The target is a bacterial IrrE N-terminal-like domain-containing protein.

Target sequence: MDKAEKLMAHFPGINYIFDPAMPDGQKGLYIDNHVYLNPRQTSEELTDTVAEEIAHYLTSSGDITPQDTKEKRKQEQKARDLGATLVVSPQDIIDCYKERFSTVWECADYLGINKDSLEHAVKVYARMYEDGLSYKNYRILFRGNGTIGVIEFFDD

Starting minibinder: MKKPFRIEAELKFRTPLGGDDGKKVRRARLDFEAFGDEFDPDDVLEFVKAALKNAKNEKEAELLRELLAKVRRRIRRLRRRQ

The predicted pose of the binder on its target:
């Protein structure tokens, strides 16, 4: 199961529709609990698109959201940040750590995503978790230059 | 080709019960993966300091202080001057 399929499976309340009629410049659209997807994308591109549309679903629920331009921009940024963390989860980072990959290309290939998407996600994590992220028995530390450090704690 | 910077720290403590079953061992392994040609040893130091700042409890903090000491010794050896 590729990454896009895994993402869609985790959010089964969304209706996913592949629409061949979408213009070539449009990759996806979220409206009223429906996610429309352009089928003319690579698997890696589709993963980015699905993650962003799911993020819009998760961040735009409720009819009482403010409509001023500043608040809209904040909401859009939250959706983009959330989307990046859906493309690369903390578990994905730990899986790459355990595989002992030597390059970003190996990690991105293993995860089934674009290299740029992985690098972008790490920058988002660095901004969101300046002092690191606790996940299971790990502490994951991020730098804006793309460096990831992992501290693994063991209880015997 | 860059090398992973791997250090392991171990914390031993005693419980009031005594004996071997009264000694609990906690360990931490620090491993760094840098996307690029090399990583700066100071990045390792700063990562451990950040983890210590946000330690969940005193036992984690003690383990991270030991890890920090090991990182400092490793960096000193890498930078040794004659």
């Amino acid at each position: 199961m590729d990454k896009a399929e895994k993402l869609m499976a985790h959010f089964p309340g969304i209706n996913y529709i592949f629409d061949p009629a979408m213009p070539d410049g449009q990759k996806g659209l979220y409206i009223d609990n429906h996610v429309y997807l352009n089928p003319r994308q690579t698997s890696e591109e589709l993963t980015d698109t699905v993650a962003e549309e799911i993020a819009h679903y998760l961040t735009s629920s409720g009819d009482i959201t403010p409509q001023d331009t500043k608040e809209k921009r904040k909401q859009e940024q939250k959706a983009r940040d959330l989307g990046a963390t859906l493309v690369v989860s903390p578990q994905d980072i730990i899986d790459c750590y355990k595989e002992r990959f030597s390059t970003v290309w190996e990690c991105a290939d293993y995860l089934g995503i674009n290299k740029d998407s992985l690098e972008h996600a790490v920058k988002v994590y660095a901004r969101m978790y300046e002092d690191g992220l606790s996940y299971k028995n790990y502490r994951i530390l991020f730098r804006g230059n793309g460096t990831i450090g992992v501290i693994e704690f063991f209880d015997d | 080709m860059k090398k992973p910077f791997r250090i392991e720290a171990e914390l031993k403590f005693r419980t009031p019960l005594g004996g071997d079953d009264g000694k609990k061992v906690r360990r931490a392994r620090l491993d760094f993966e840098a996307f690029g040609d090399e990583f700066d040893p100071d990045d390792v130091l700063e990562f451990v300091k950040a983890a210590l700042k946000n330690a969940k409890n005193e036992k984690e903090a003690e383990l991270l202080r030991e890890l920090l000491a090991k990182v400092r010794r490793r960096i000193r050896r890498l930078r040794r001057r004659q």

All structures and binding effects here are computed, and however plausible, none has been measured.

## Variant 1: E33D and L63Q

The starting design is the first reference. Its Glu33, on strand 2, makes a backbone hydrogen bond with target Ile148, and its Leu63, on helix 2, rests against target Phe153. The variant is probably a far worse binder. No reliable pose emerges. Aspartate suits strands poorly and glutamine is a polar partner for an aromatic ring, so either could be responsible.

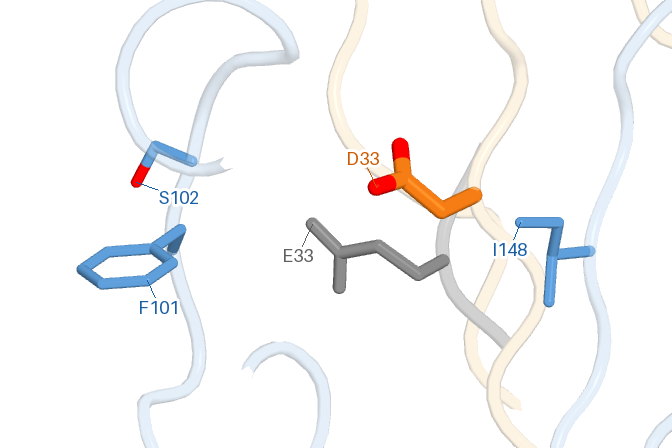
E33D near target Phe101, Ser102 and Ile148, with the old side chain gray, the new one orange and target residues blue. Dashes in these pictures mark polar contacts in a single prediction; the text follows the consensus of the predictions, so the two can differ.

## Variant 2: F35W and A50I

Binder Phe35, on strand 2, contacts target Val104, Cys107 and Ile148, while Ala50, on helix 1, grazes target Asp131 and Arg139. The predicted effect is strongly favorable, and this becomes the reference.

Trp35 lies against the target's Tyr97, Cys107, Ile148 and Val150, and Ile50 against its Asp131 and Leu141. The strand pairing slides by two residues: binder Trp35 now makes the backbone bond to target Ile148, and binder Arg29 replaces Arg27 opposite target Phe154. Both larger side chains plausibly bury more hydrophobic surface, though their contributions cannot be separated.

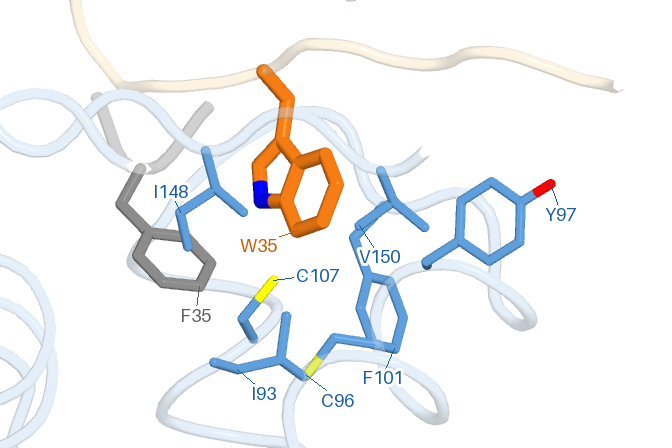
F35W, with the old binder overlaid on the new pose, near target Tyr97, Cys107, Ile148 and Val150.

## Variant 3: E33V

Binder Glu33 now touches target Tyr97, forms a salt bridge with Arg100 and bonds to the Val150 backbone. With E33V, predicted binding improves, and the edit is carried forward. Valine keeps the ring contact and backbone bond. Its strand preference and nonpolar surface apparently outweigh the lost salt bridge.

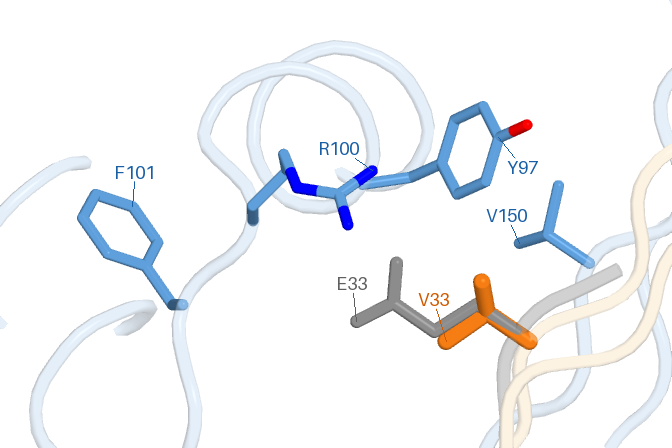
E33V beside target Tyr97, Arg100 and Val150.

## Variant 4: F47W

Binder Phe47, on helix 1, covers the target's Leu141 to Arg143 and Thr147 to Gly149. F47W probably makes a much worse binder. Tryptophan retains only Leu141 and Arg143, and binder Trp35 loses target Val150. The larger ring may be hard to seat without disturbing the rest of the interface.

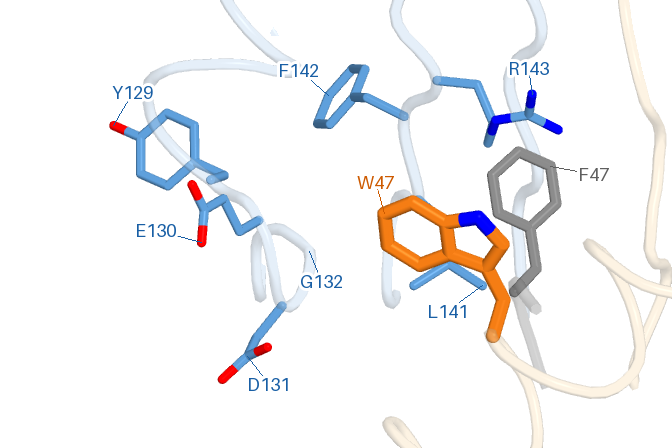
F47W near target Leu141, Phe142 and Arg143.

## Variant 5: D43T and F47W

The same Phe47 edit is paired with one at binder Asp43, on helix 1, which forms a salt bridge with target Arg143 and a hydrogen bond with Asn145. The computed effect is unfavorable. Thr43 hydrogen-bonds to Arg143 but loses the charge pairing and Asn145. Trp47 keeps the phenylalanine's partners, in a shifted pose. Threonine may help accommodate the ring, since the loss is smaller than with F47W alone.

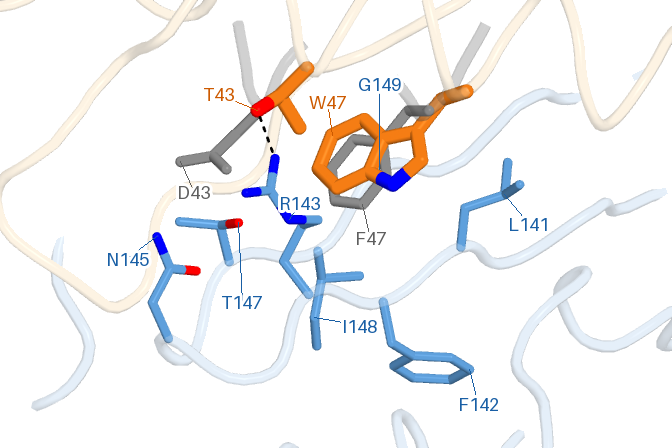
D43T and F47W near target Leu141, Arg143, Asn145 and Thr147.

## Variant 6: F39H

Phe39, in a binder loop, leans on target Thr147. With F39H, predicted binding weakens sharply. Histidine only brushes Thr147, and binder Lys53 loses its salt bridge to target Asp131. A smaller, more polar ring probably supports this loop less well.

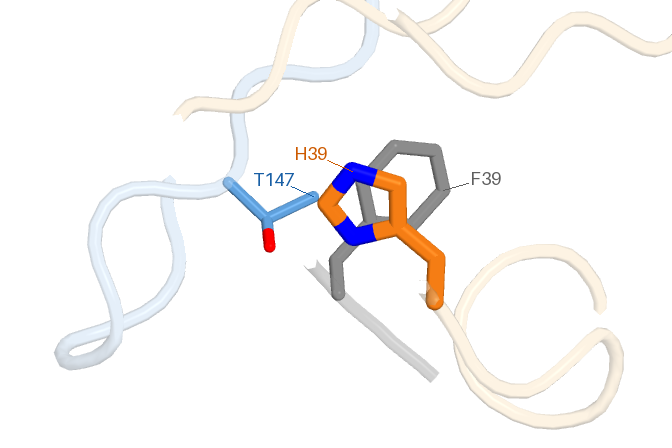
F39H beside target Thr147.

## Variant 7: A34S

Binder Ala34, on strand 2, makes glancing contact with target Ile148 and Gly149. A34S is probably far worse for binding. Serine sits loosely by target Gly146 and Thr147, and binder Arg27 pairs with target Phe154 again, as in the starting design. The weak local contacts explain little, but a hydroxyl here may disfavor the reference's strand alignment.

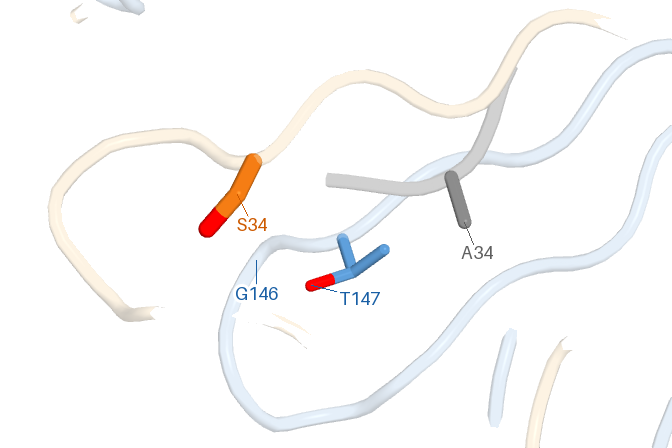
A34S, with the old binder overlaid on the new pose, near target Gly146 and Thr147.

## Variant 8: F32V

Binder Phe32, on strand 2, presses against target Ile151. The predicted effect of F32V is unfavorable. Valine merely skims target Thr147 to Gly149, and the shifted strand loses the backbone bonds from binder Arg29 and Asp31 to target Phe154 and Glu152. Valine may be too short to hold Ile151.

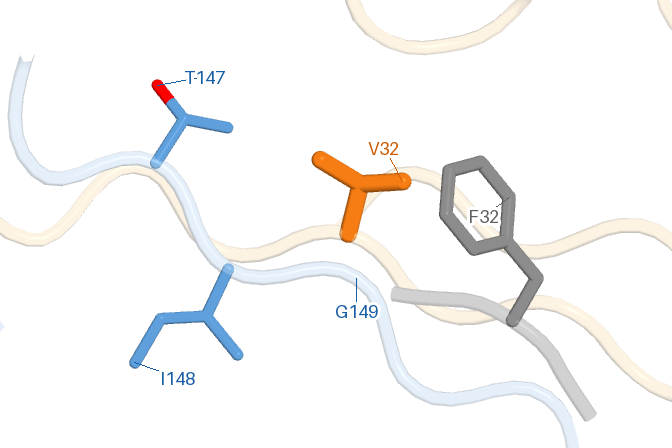
F32V, with the old binder overlaid on the new pose, near target Thr147, Ile148 and Gly149.

## Variant 9: D37M

Binder Asp37, in a loop, touches target Val104 and forms a salt bridge with Lys115, although negative Glu119 is nearby. With D37M, binding is expected to weaken greatly. Methionine contacts target Asn145 instead, and the strand pairing slips. The attraction to Lys115 seems to matter more than any repulsion from Glu119.

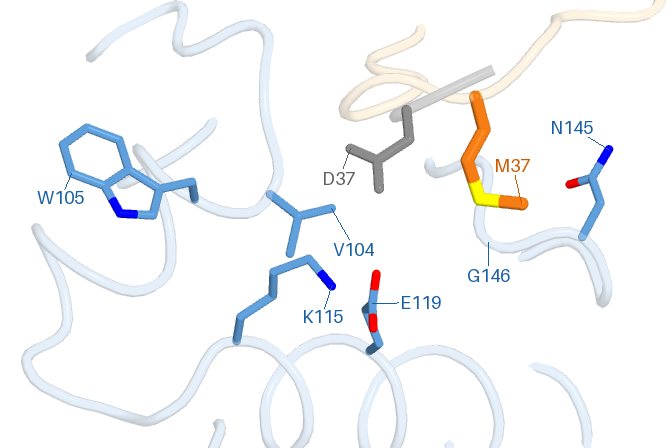
D37M near target Val104, Lys115, Glu119 and Asn145.

## Variant 10: F32M

This edit again replaces binder Phe32, the partner of target Ile151. F32M is probably a neutral change, and the reference stands. Methionine preserves that contact, suggesting that nonpolar reach matters here more than aromaticity.

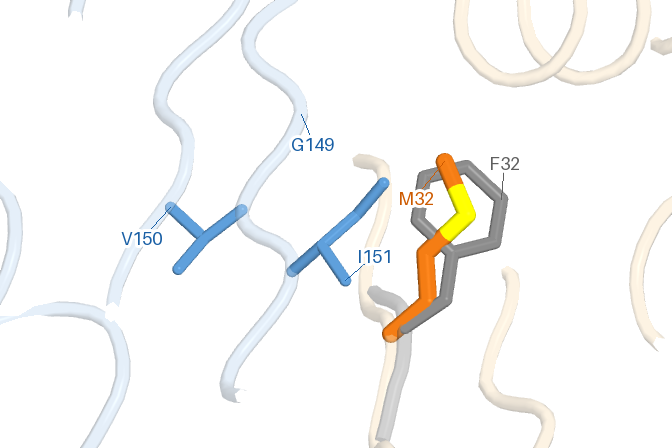
F32M beside target Gly149, Val150 and Ile151.

## Variant 11: R29K and F47W

Binder Arg29, on strand 2, lies against target Phe154, bonds to its backbone and forms a salt bridge with Asp156. Binder Phe47 covers the patch around target Leu141 and Gly149. The computed effect is strongly unfavorable. Lys29 loses the salt bridge and bonds to the target's Glu152 backbone instead, while Trp47 loses target Phe142. F47W alone already fares badly, so lysine's share is unclear.

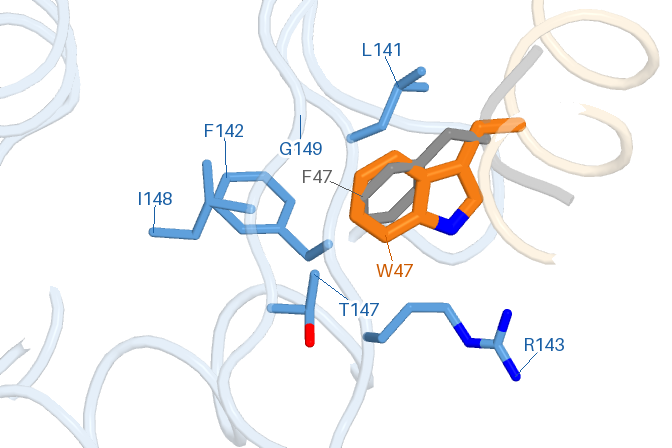
F47W near target Leu141 to Arg143 and Thr147 to Gly149.

## Variant 12: L67Y

Binder Leu67, on helix 2, only just reaches target Ile151. With L67Y, predicted binding falls steeply. Tyrosine finds no steady partner, and backbone bonds to target Glu152 and Phe154 disappear. Leucine may mainly support the binder's own fold, where a bulky polar ring could be disruptive.

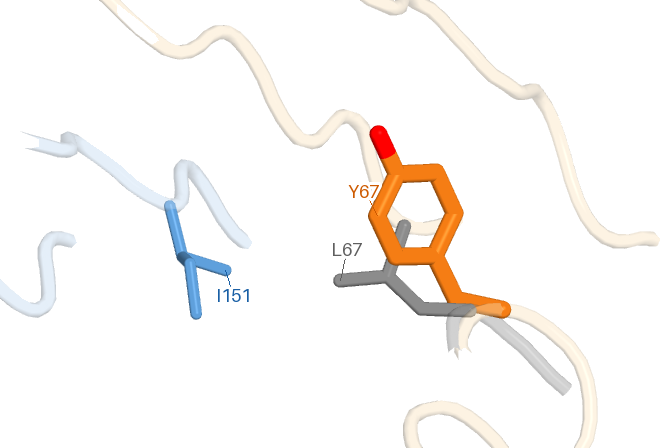
L67Y near target Ile151.

## Variant 13: R6S and L67Q

Binder Arg6, on strand 1, rests against target Arg100 despite their like charges, and binder Leu67 grazes target Ile151. This is probably a much worse binder. Neither new residue holds a target contact, and binder Leu64 leaves target Phe153. Any relief of repulsion may be outweighed by lost packing from either edit.

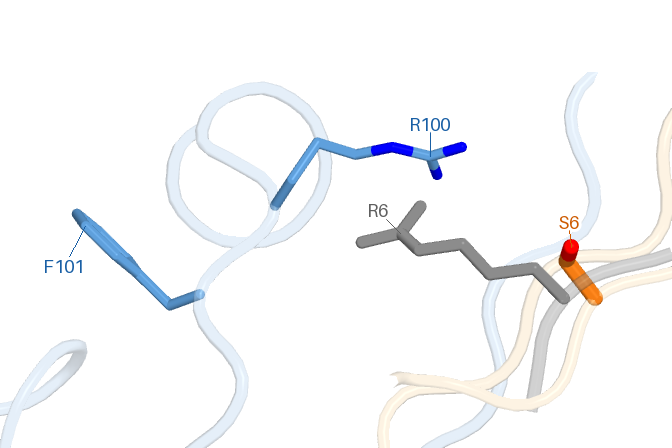
R6S near target Arg100 and Phe101.

## Variant 14: R29N and F32Y

Binder Arg29 engages target Phe154 and Asp156, and binder Phe32 contacts target Ile151. The predicted effect is heavily unfavorable. The strand slides: Asn29 bonds to the target's Glu152 backbone and has no salt bridge, while Tyr32 moves to target Thr147. Either the lost charge or the added hydroxyl could drive the shift.

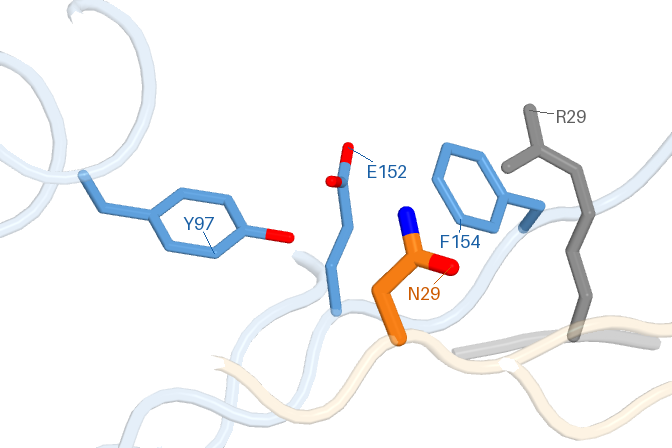
R29N, with the old binder overlaid on the new pose, near target Tyr97, Glu152 and Phe154.

## Variant 15: D43H and L63M

Binder Asp43 holds target Arg143 and Asn145, while binder Leu63 lightly touches target Phe153. With these edits, modelled binding weakens greatly. Met63 sits more firmly on Phe153, but His43 only grazes target Leu141 and Arg143, and the pose shifts. The missing salt bridge is a plausible cause, though it is not tested alone.

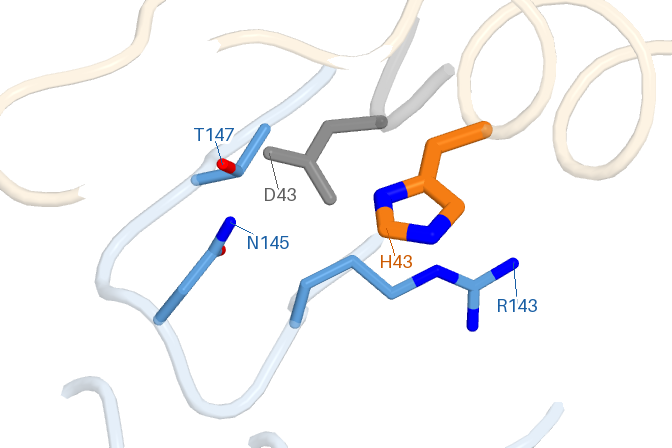
D43H near target Arg143, Asn145 and Thr147.

## Variant 16: F39M and F47Y

Binder Phe39 contacts target Thr147, and binder Phe47 covers the adjoining strand surface. The variant is probably far worse at binding. Met39 keeps its contact, and Tyr47 gains hydrogen bonding to target Thr147 while losing Phe142. The contacts do not readily explain so large a drop, although burying a hydroxyl can cost more than its bonds repay.

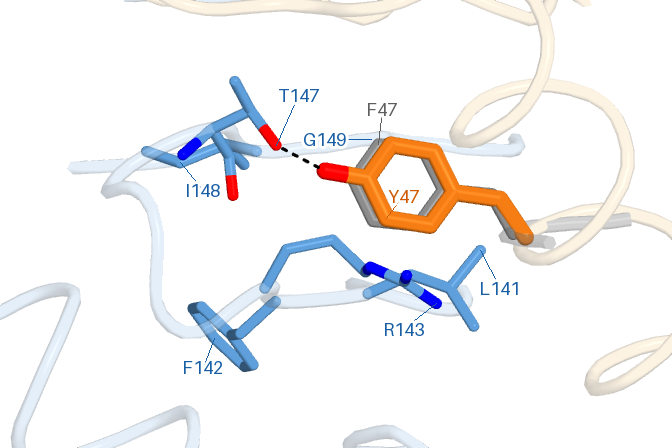
F47Y near target Leu141 to Arg143 and Thr147 to Gly149.

## What the target favors

The best design is variant 3, carrying E33V, F35W and A50I. It is predicted to bind far better than the start, with a confidently modelled interface.

Final sequence: MKKPFRIEAELKFRTPLGGDDGKKVRRARLDFVAWGDEFDPDDVLEFVKIALKNAKNEKEAELLRELLAKVRRRIRRLRRRQ

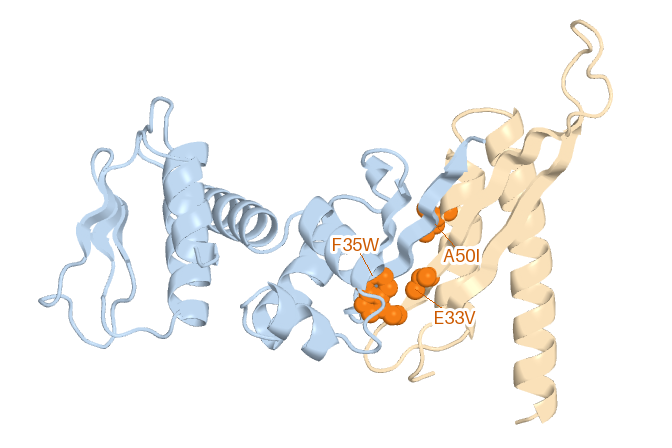
The final complex, with the target pale blue, the binder pale orange and the changed side chains as orange spheres.

The predictions favor a binder strand whose positions 29, 31, 33 and 35 pair with the backbone of target Phe154, Glu152, Val150 and Ile148. Many weaker variants slip out of this alignment.

Nonpolar side chains support the pairing. On the binder, the predictions prefer valine at 33 against target Tyr97, phenylalanine or methionine at 32 against target Ile151, and phenylalanine at 39 and 47 around target Thr147. Trp35 and Ile50 are favored as a pair. Around the edges, the best design keeps salt bridges from binder Asp37, Asp43 and Arg29 to target Lys115, Arg143 and Asp156, respectively.

The predictions argue against enlarging binder Phe47, shortening Phe32 to valine, removing the charge of Asp37, or putting more polar residues at 34, 39 and 67, even where the original residue hardly meets the target.